User: The target is a helix-turn-helix protein from unclassified Pseudoxanthomonas.

Target sequence: MADEREKFAQRLVHAMQQAGYEPRPIVLFHLFNAKYRGSSVTFQTVSRWLRGRALPEQDKLQVMADLLGVEPHALRFGVSARSRVAETRPPWPAGAGSRERQVVEAFLQLPPKKRELVGELVKALSDSA

Starting minibinder: STEELKERAKELFRKLFAAMEKNGFSVVEIYAFGSLLKSTKSEETKVKALKIMVRHVGLKFTDEQIRIMAKNVKEGYQDYLDREERKLQ

This is the structural model for those sequences.
């Protein structure tokens, strides 16, 4: 039980790092509550997840997986042995270009001033010598 | 000294993040910018990104100040996170 919670916390920290975020309660707290549609979770609840003192309920696990770009099962249990049931293919991940298309659509929805900013940042990152 | 430069960087980042807030950036958007700077390996790319944001929010920092920030992103960003966390405790 305690080992399960600690392993979950380690995976959560890793997922945050892979998404480019500091794996700190304050960061996850704001990210989670910005996305979660139910009653806001407390800072203490998020801190417990990250410190290996609690496991999230399924709906909260799903939100964290979505915002960190990972599979919920992998986040909760780690990379698992293959399952025949899991071989039912999901619909195409909304196409190989769909993630790029979603990024483009979100970009076009930005206010003009933020759109200009993001464009400048992208150019700076792509021009690395 | 190195510690003096870290403290200067913290002050410069405080000014930048405060100006971002004043210009309507949410805390999540500030985290995205901090994450971008932290994940960027190249000091020169950090300098470019900082110049872009500083200009965007209407601040005037010298090239020296930008370079100090670029060399001390970890310290400046961690300081901001510490301050945000204290607001909730």
């Amino acid at each position: 039980m305690a080992d399960e919670r600690e392993k979950f916390a380690q995976r959560l920290v890793h997922a945050m790092q892979q998404a480019g975020y500091e794996p700190r309660p304050i960061v996850l707290f704001h990210l989670f509550n910005a996305k979660y549609r139910g009653s806001s979770v407390t800072f203490q609840t998020v801190s417990r997840w990250l410190r290996g003192r609690a496991l999230p309920e399924q709906d909260k696990l799903q939100v964290m997986a979505d915002l960190l770009g990972v599979e919920p099962h992998a986040l909760r249990f780690g990379v698992s042995a293959r399952s025949r049931v899991a071989e039912t293919r999901p619909p195409w991940p909304a196409g190989a270009g769909s993630r790029e298309r979603q990024v483009v659509e979100a970009f076009l929805q930005l206010p003009p001033k933020k759109r200009e900013l993001v464009g400048e940042l992208v150019k700076a990152l792509s021009d690395s010598a | 000294s190195t510690e003096e430069l870290k403290e200067r960087a913290k002050e410069l980042f405080r000014k930048l993040f405060a100006a971002m807030e004043k210009n309507g950036f949410s805390v999540v958007e500030i985290y995205a910018f901090g994450s971008l700077l932290k994940s960027t390996k190249s000091e020169e790319t950090k300098v470019k990104a900082l110049k872009i944001m500083v200009r965007h929010v209407g601040l005037k920092f010298t090239d020296e100040q930008i370079r100090i920030m670029a060399k001390n992103v970890k310290e400046g960003y961690q300081d901001y996170l510490d301050r945000e966390e204290r607001k909730l405790q």

All structures and binding effects discussed here are computed rather than measured.

What is the net effect on binding when the starting binder is altered to give the K38E variant?

Advisor: No net effect is predicted. K38, on the binder's helix 2, rests against the target's E22 and forms a salt bridge with it. Glutamate keeps the contact but puts like charges together. Since even this reversal is tolerated, the bridge probably contributes little. The starting design remains the running best.

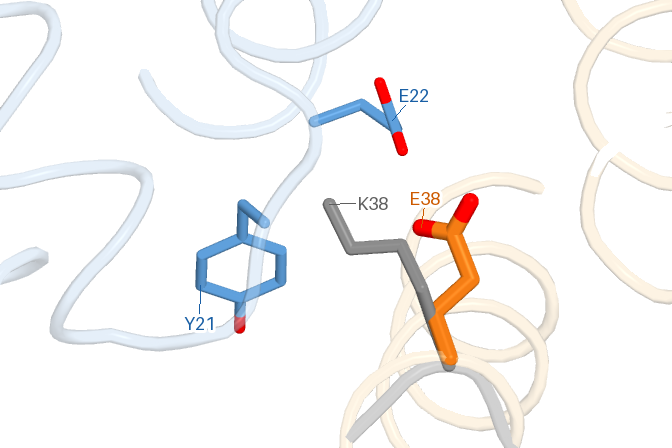
Close-up of K38E, with the old side chain in gray, the new one in orange and target residues Y21 and E22 in blue. Only one of the repeated predictions is pictured each time, with dashes for its possible hydrogen bonds; the text follows the consensus of the predictions, so the two can differ.

User: What happens to affinity for the target when E29W is introduced into the binder?

Advisor: Predicted affinity falls sharply, so E29 stays. This helix 2 glutamate forms a salt bridge with the target's K114, which tryptophan cannot do. Lost charge pairing and added bulk are both plausible causes, but the variant cannot be placed reliably on the target, so its contacts are unknown.

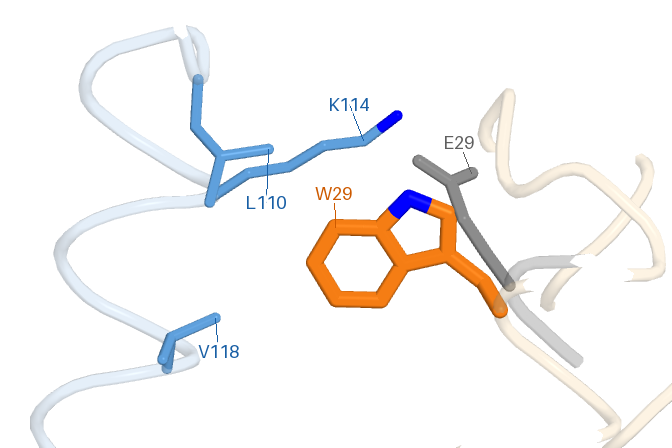
E29W is shown with target residues L110, K114 and V118.

User: Can the L88Y variant out-bind the running best?

Advisor: Yes, it is predicted to, by a wide margin. On the binder's helix 4, leucine lies against a hydrophobic patch formed by the target's I26, F29 and F43. Tyrosine keeps these partners and adds a backbone hydrogen bond to the target's Q44. Its broad ring may cover this partly aromatic patch more fully. L88Y is carried forward in the running best.

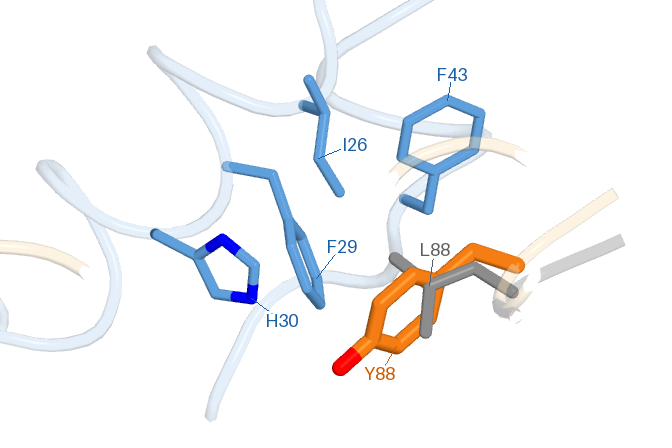
L88Y appears beside target residues I26, F29, H30 and F43.

User: Does H56Y make this a weaker binder of the target?

Advisor: Not weaker, just equivalent in the predictions, and H56 is retained. Either ring at this helix 3 position leans on the target's K113 and L117. The binder's Y88 also loses its backbone hydrogen bond to target Q44 without evident cost, which suggests that this bond is not the main benefit of L88Y.

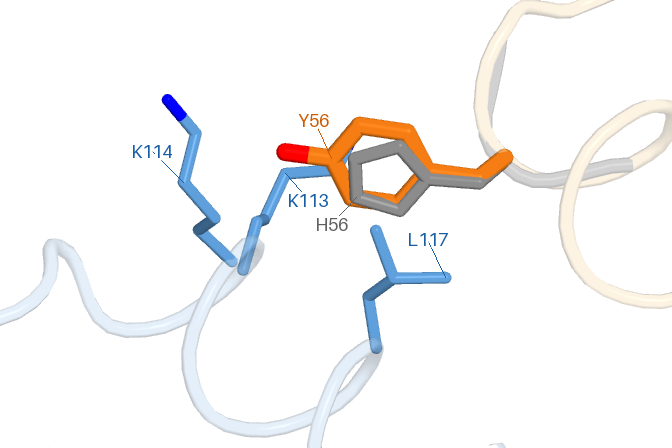
H56Y is drawn with target residues K113, K114 and L117.

User: What is the net effect on binding of T45Y?

Advisor: Essentially none is computed, so T45 stays. In the running best, this helix 3 threonine contacts the target's L125 and S128 and hydrogen-bonds to the latter. Tyrosine only grazes the target's A124, L125, D127 and S128, so a close fit here seems dispensable.

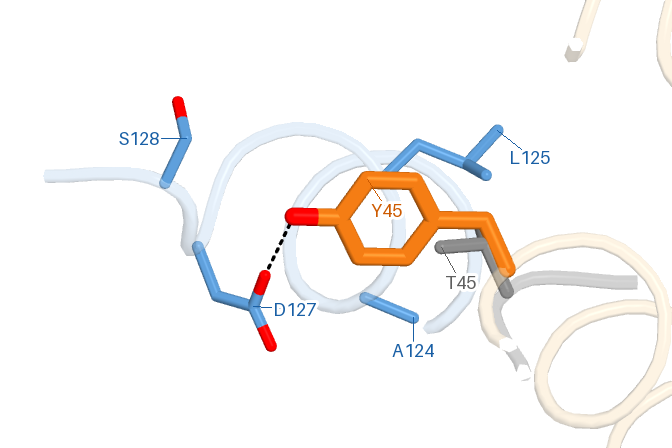
T45Y is shown near target residues A124, L125, D127 and S128.

User: What happens to affinity when Y31I is introduced?

Advisor: Modelled affinity rises greatly. The tyrosine, on the binder's helix 2, sits against the target's V27 and H30 and hydrogen-bonds to that histidine. Isoleucine gives up the bond, keeps both neighbours and also reaches the target's Y21.

Elsewhere, the binder's E84 and Y88 come into contact with target H30, and E84 hydrogen-bonds to it, while the binder's S35 loses its hydrogen bond to the backbone of target G20. The compact, branched side chain may fit better and let helix 4 settle closer. Y31I joins L88Y in the running best.

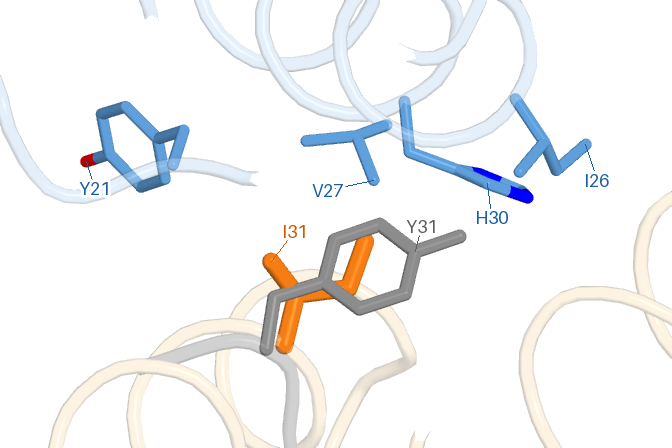
Y31I appears with target residues Y21, I26, V27 and H30.

User: Can the L81Q variant bind more tightly than that running best?

Advisor: No, it is predicted to fall short, and L81 is kept. From helix 4, leucine touches the target's E22, R24, I26 and V27. Glutamine loses the I26 contact, and the binder's Q78 loses its hydrogen bonds to target E22 and R24. A polar amide is probably a poor match for the nonpolar surface that leucine covers.

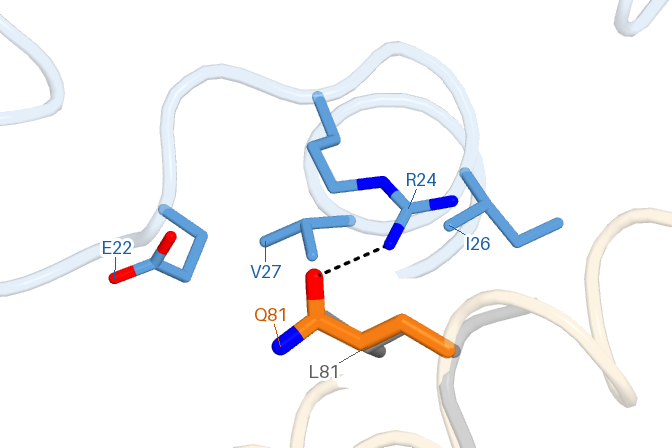
L81Q is drawn among target residues E22, R24, I26 and V27.

User: Might T40V weaken the binder?

Advisor: Binding is expected to be about the same, so the edit is left out. T40 lies in a binder loop and only brushes the target's L125, as does valine. With so little contact, exchanging a hydroxyl for a methyl group probably has little to act on.

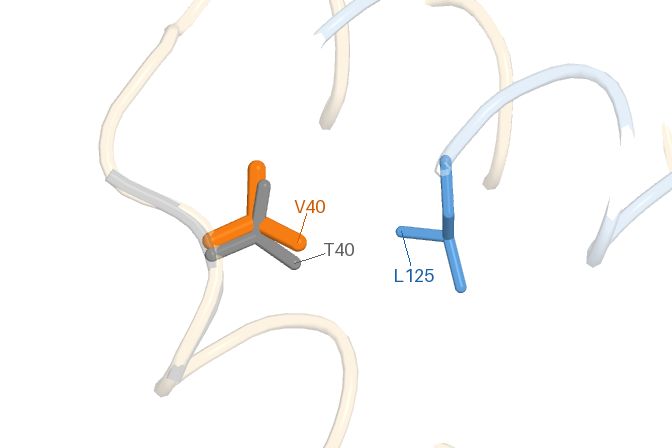
T40V is shown with target residue L125.

User: What is the net effect when the running best is altered to give Q78D?

Advisor: No net change in binding is predicted. Q78, on helix 4, hydrogen-bonds to the target's E22 and R24. Aspartate loses those bonds and brings a negative charge near E22, which also loses contact with the binder's K38. These changes look unfavourable, so the contacts do not explain the tie. The running best keeps Q78.

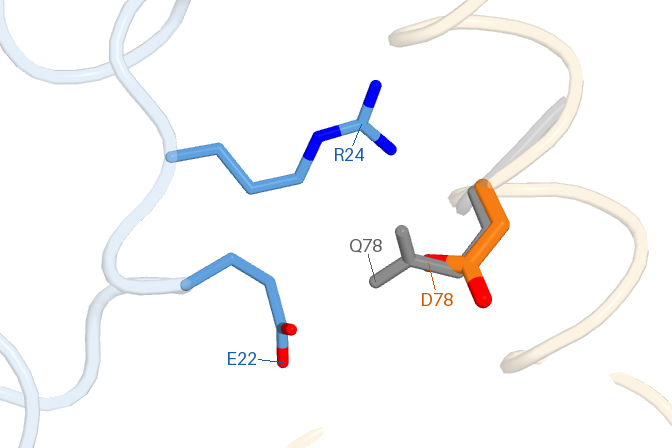
Q78D appears beside target residues E22 and R24.

User: How does affinity respond to V28Q?

Advisor: Computed affinity falls, so V28 stays. This helix 2 valine nestles against the target's H30 and L31. Glutamine meets the target's A34 instead, and the binder's Y77 loses touch with target E22. The longer, polar side chain seems unable to fill the spot that a small hydrophobic one occupies.

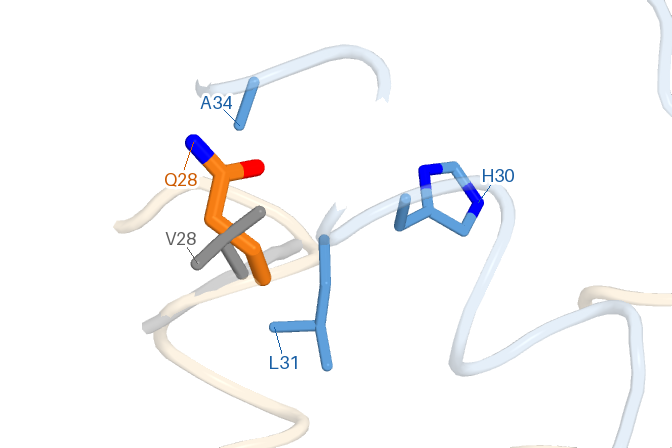
V28Q is drawn with target residues H30, L31 and A34.

User: Can the D82F variant out-bind the running best?

Advisor: No, its predicted binding is weaker, and the edit is dropped. D82, on helix 4, makes a salt bridge with R24 in a target loop. Phenylalanine is uncharged and only skims that arginine. Aromatic rings can stack on arginine, but this one apparently offers too little to replace the charge pair.

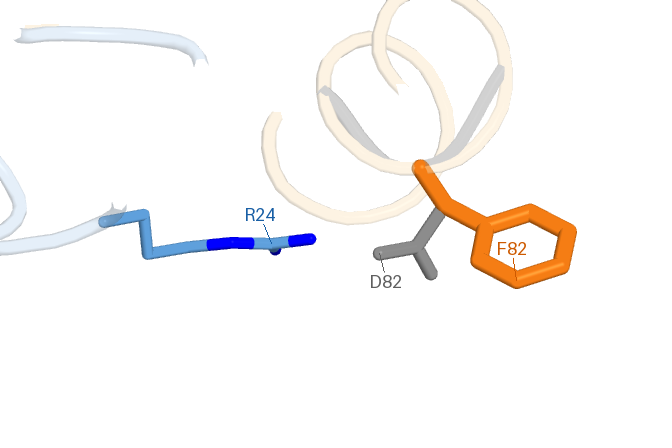
D82F is shown next to target residue R24.

User: Would E85N make this a weaker binder?

Advisor: Yes, a weaker one by prediction, so E85 remains. This helix 4 glutamate also forms a salt bridge with the target's R24, while lying against its I26 and F43. The shorter, neutral asparagine retains only I26. Both charge and reach may matter, and this step does not separate them.

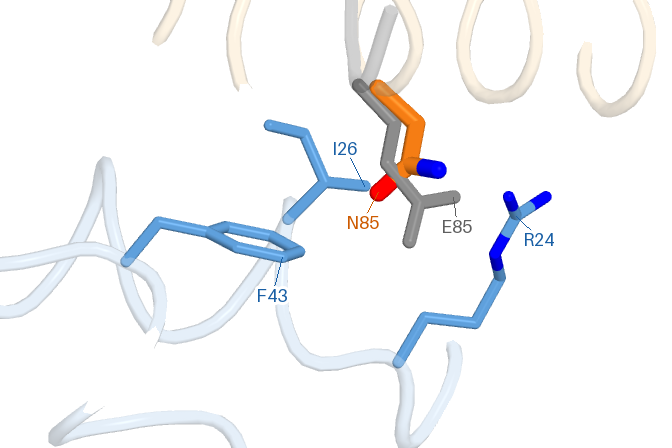
E85N appears with target residues R24, I26 and F43.

User: What is the net effect on binding of K38T?

Advisor: No net effect is expected, and K38 stays. Threonine gives up the lysine's salt bridge with the target's E22 and scarcely reaches that residue. Together with K38E, this suggests that the charge at binder position 38 matters little.

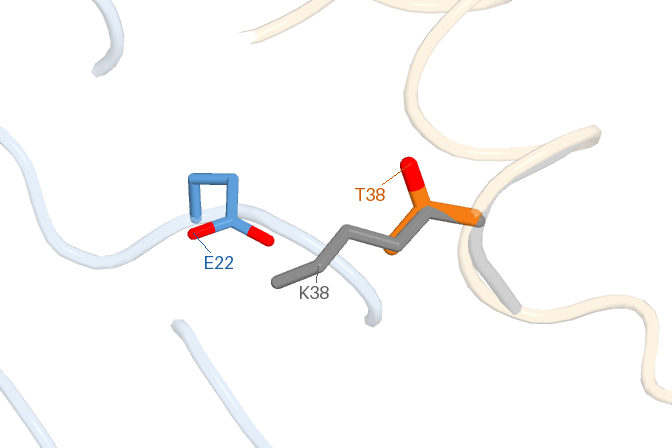
K38T is drawn beside target residue E22.

User: What happens to affinity when I31Q goes into the binder?

Advisor: Predicted affinity drops steeply, so I31 is kept. Glutamine still meets the target's V27 and H30 but loses its Y21. The binder's E84 also stops resting against target H30, and a new contact between binder F33 and target L121 does not compensate. Tyrosine and glutamine both carry polar ends and both miss Y21, which points to a preference for compact hydrocarbon at position 31.

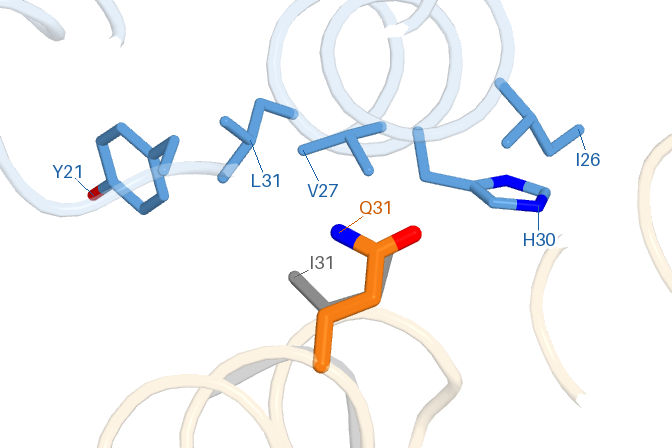
I31Q is shown among target residues Y21, I26, V27, H30 and L31.

User: Can the D82R variant beat the running best?

Advisor: No, it falls short in the predictions and is set aside. Arginine replaces the salt bridge to the target's R24 with a positive charge close to it, and the binder's Y77 loses contact with target E22. Repulsion may contribute, although neutral phenylalanine also does worse, so the missing bridge is the likelier common cause.

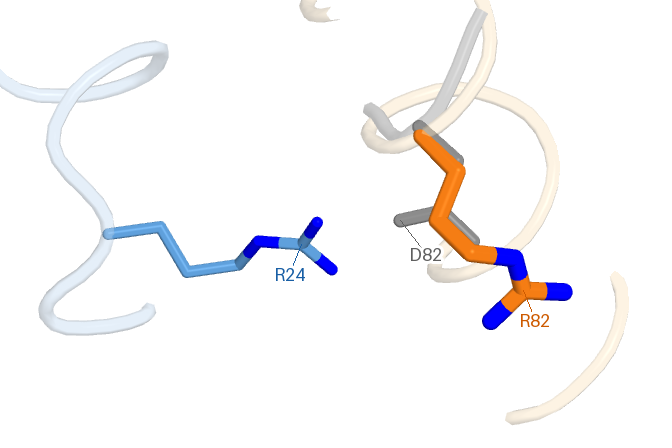
D82R appears next to target residue R24.

User: Could you tell me whether K48S weakens binding?

Advisor: Modelled binding is equivalent, and K48 is retained. In the running best, this helix 3 lysine makes only glancing contact with the target's A124, and serine does the same. Neither its length nor its charge seems to be doing much at the interface.

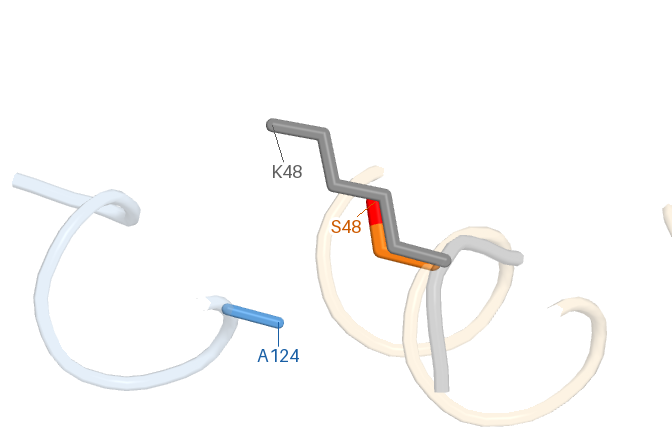
K48S is drawn with target residue A124.

User: What is the net effect of altering the running best to give Y88W?

Advisor: Neither a gain nor a loss is predicted, so Y88 stays. Tryptophan covers the same target residues as tyrosine, namely I26, F29, H30 and F43, and the binder's Q89 picks up a contact with F43. The tie fits the idea that this patch favours an aromatic ring, with no further reward for a larger one.

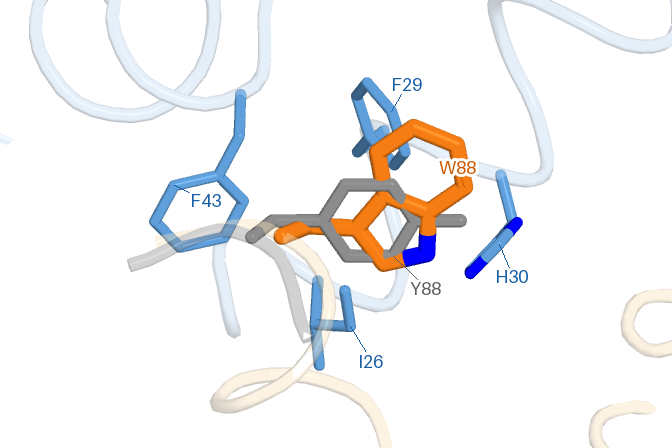
Y88W is shown with target residues I26, F29, H30 and F43.

User: What happens to affinity with D82W?

Advisor: Affinity is predicted to fall, and D82 stays. Tryptophan loses the salt bridge and makes only marginal contact with the target's R24, much as phenylalanine does. Every replacement tried here removes the negative charge and fares worse, which supports a role for the charge pair.

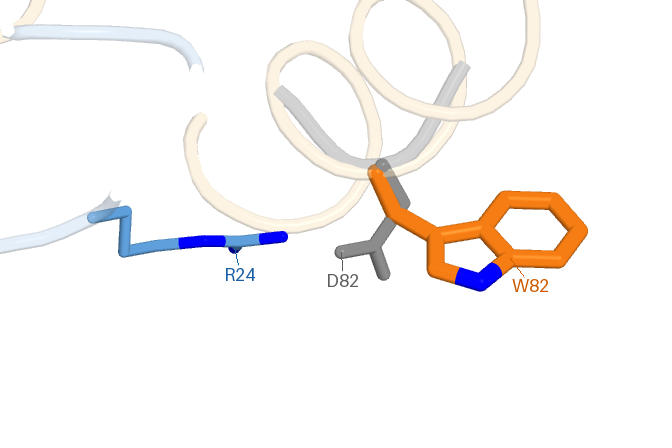
D82W appears beside target residue R24.

User: Which design is best overall?

Advisor: The variant carrying L88Y and Y31I, which is predicted to bind far better than the start and has a confidently modelled interface.

Its sequence: STEELKERAKELFRKLFAAMEKNGFSVVEIIAFGSLLKSTKSEETKVKALKIMVRHVGLKFTDEQIRIMAKNVKEGYQDYLDREERKYQ

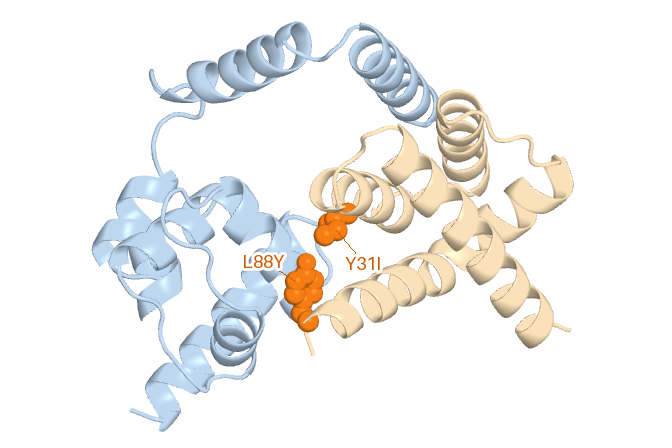
The whole final complex is shown with the target in pale blue, the binder in pale orange and the side chains changed by Y31I and L88Y as orange spheres.

User: What does this target want from a binder?

Advisor: The predictions favour well-fitted hydrophobic side chains from binder helices 2 and 4 over the target's Y21, I26, V27, F29, H30, L31 and F43. On the binder, that means a compact, branched residue such as isoleucine at 31, an aromatic tyrosine or tryptophan at 88, valine at 28 and leucine at 81. They also favour acidic side chains facing the target's positive charges: binder D82 and E85 for target R24, and probably binder E29 for target K114, though the only evidence there is a bulky replacement with an uncertain structure.

Binder positions 38, 40, 45, 48, 56 and 78 tolerate the edits tried without improving, even where a salt bridge or hydrogen bond disappears, so a modelled contact alone does not show that a residue matters. The predictions argue against glutamine at 28, 31 or 81, tyrosine at 31, leucine at 88, tryptophan at 29, asparagine at 85, and aromatic or positively charged replacements for the aspartate at 82.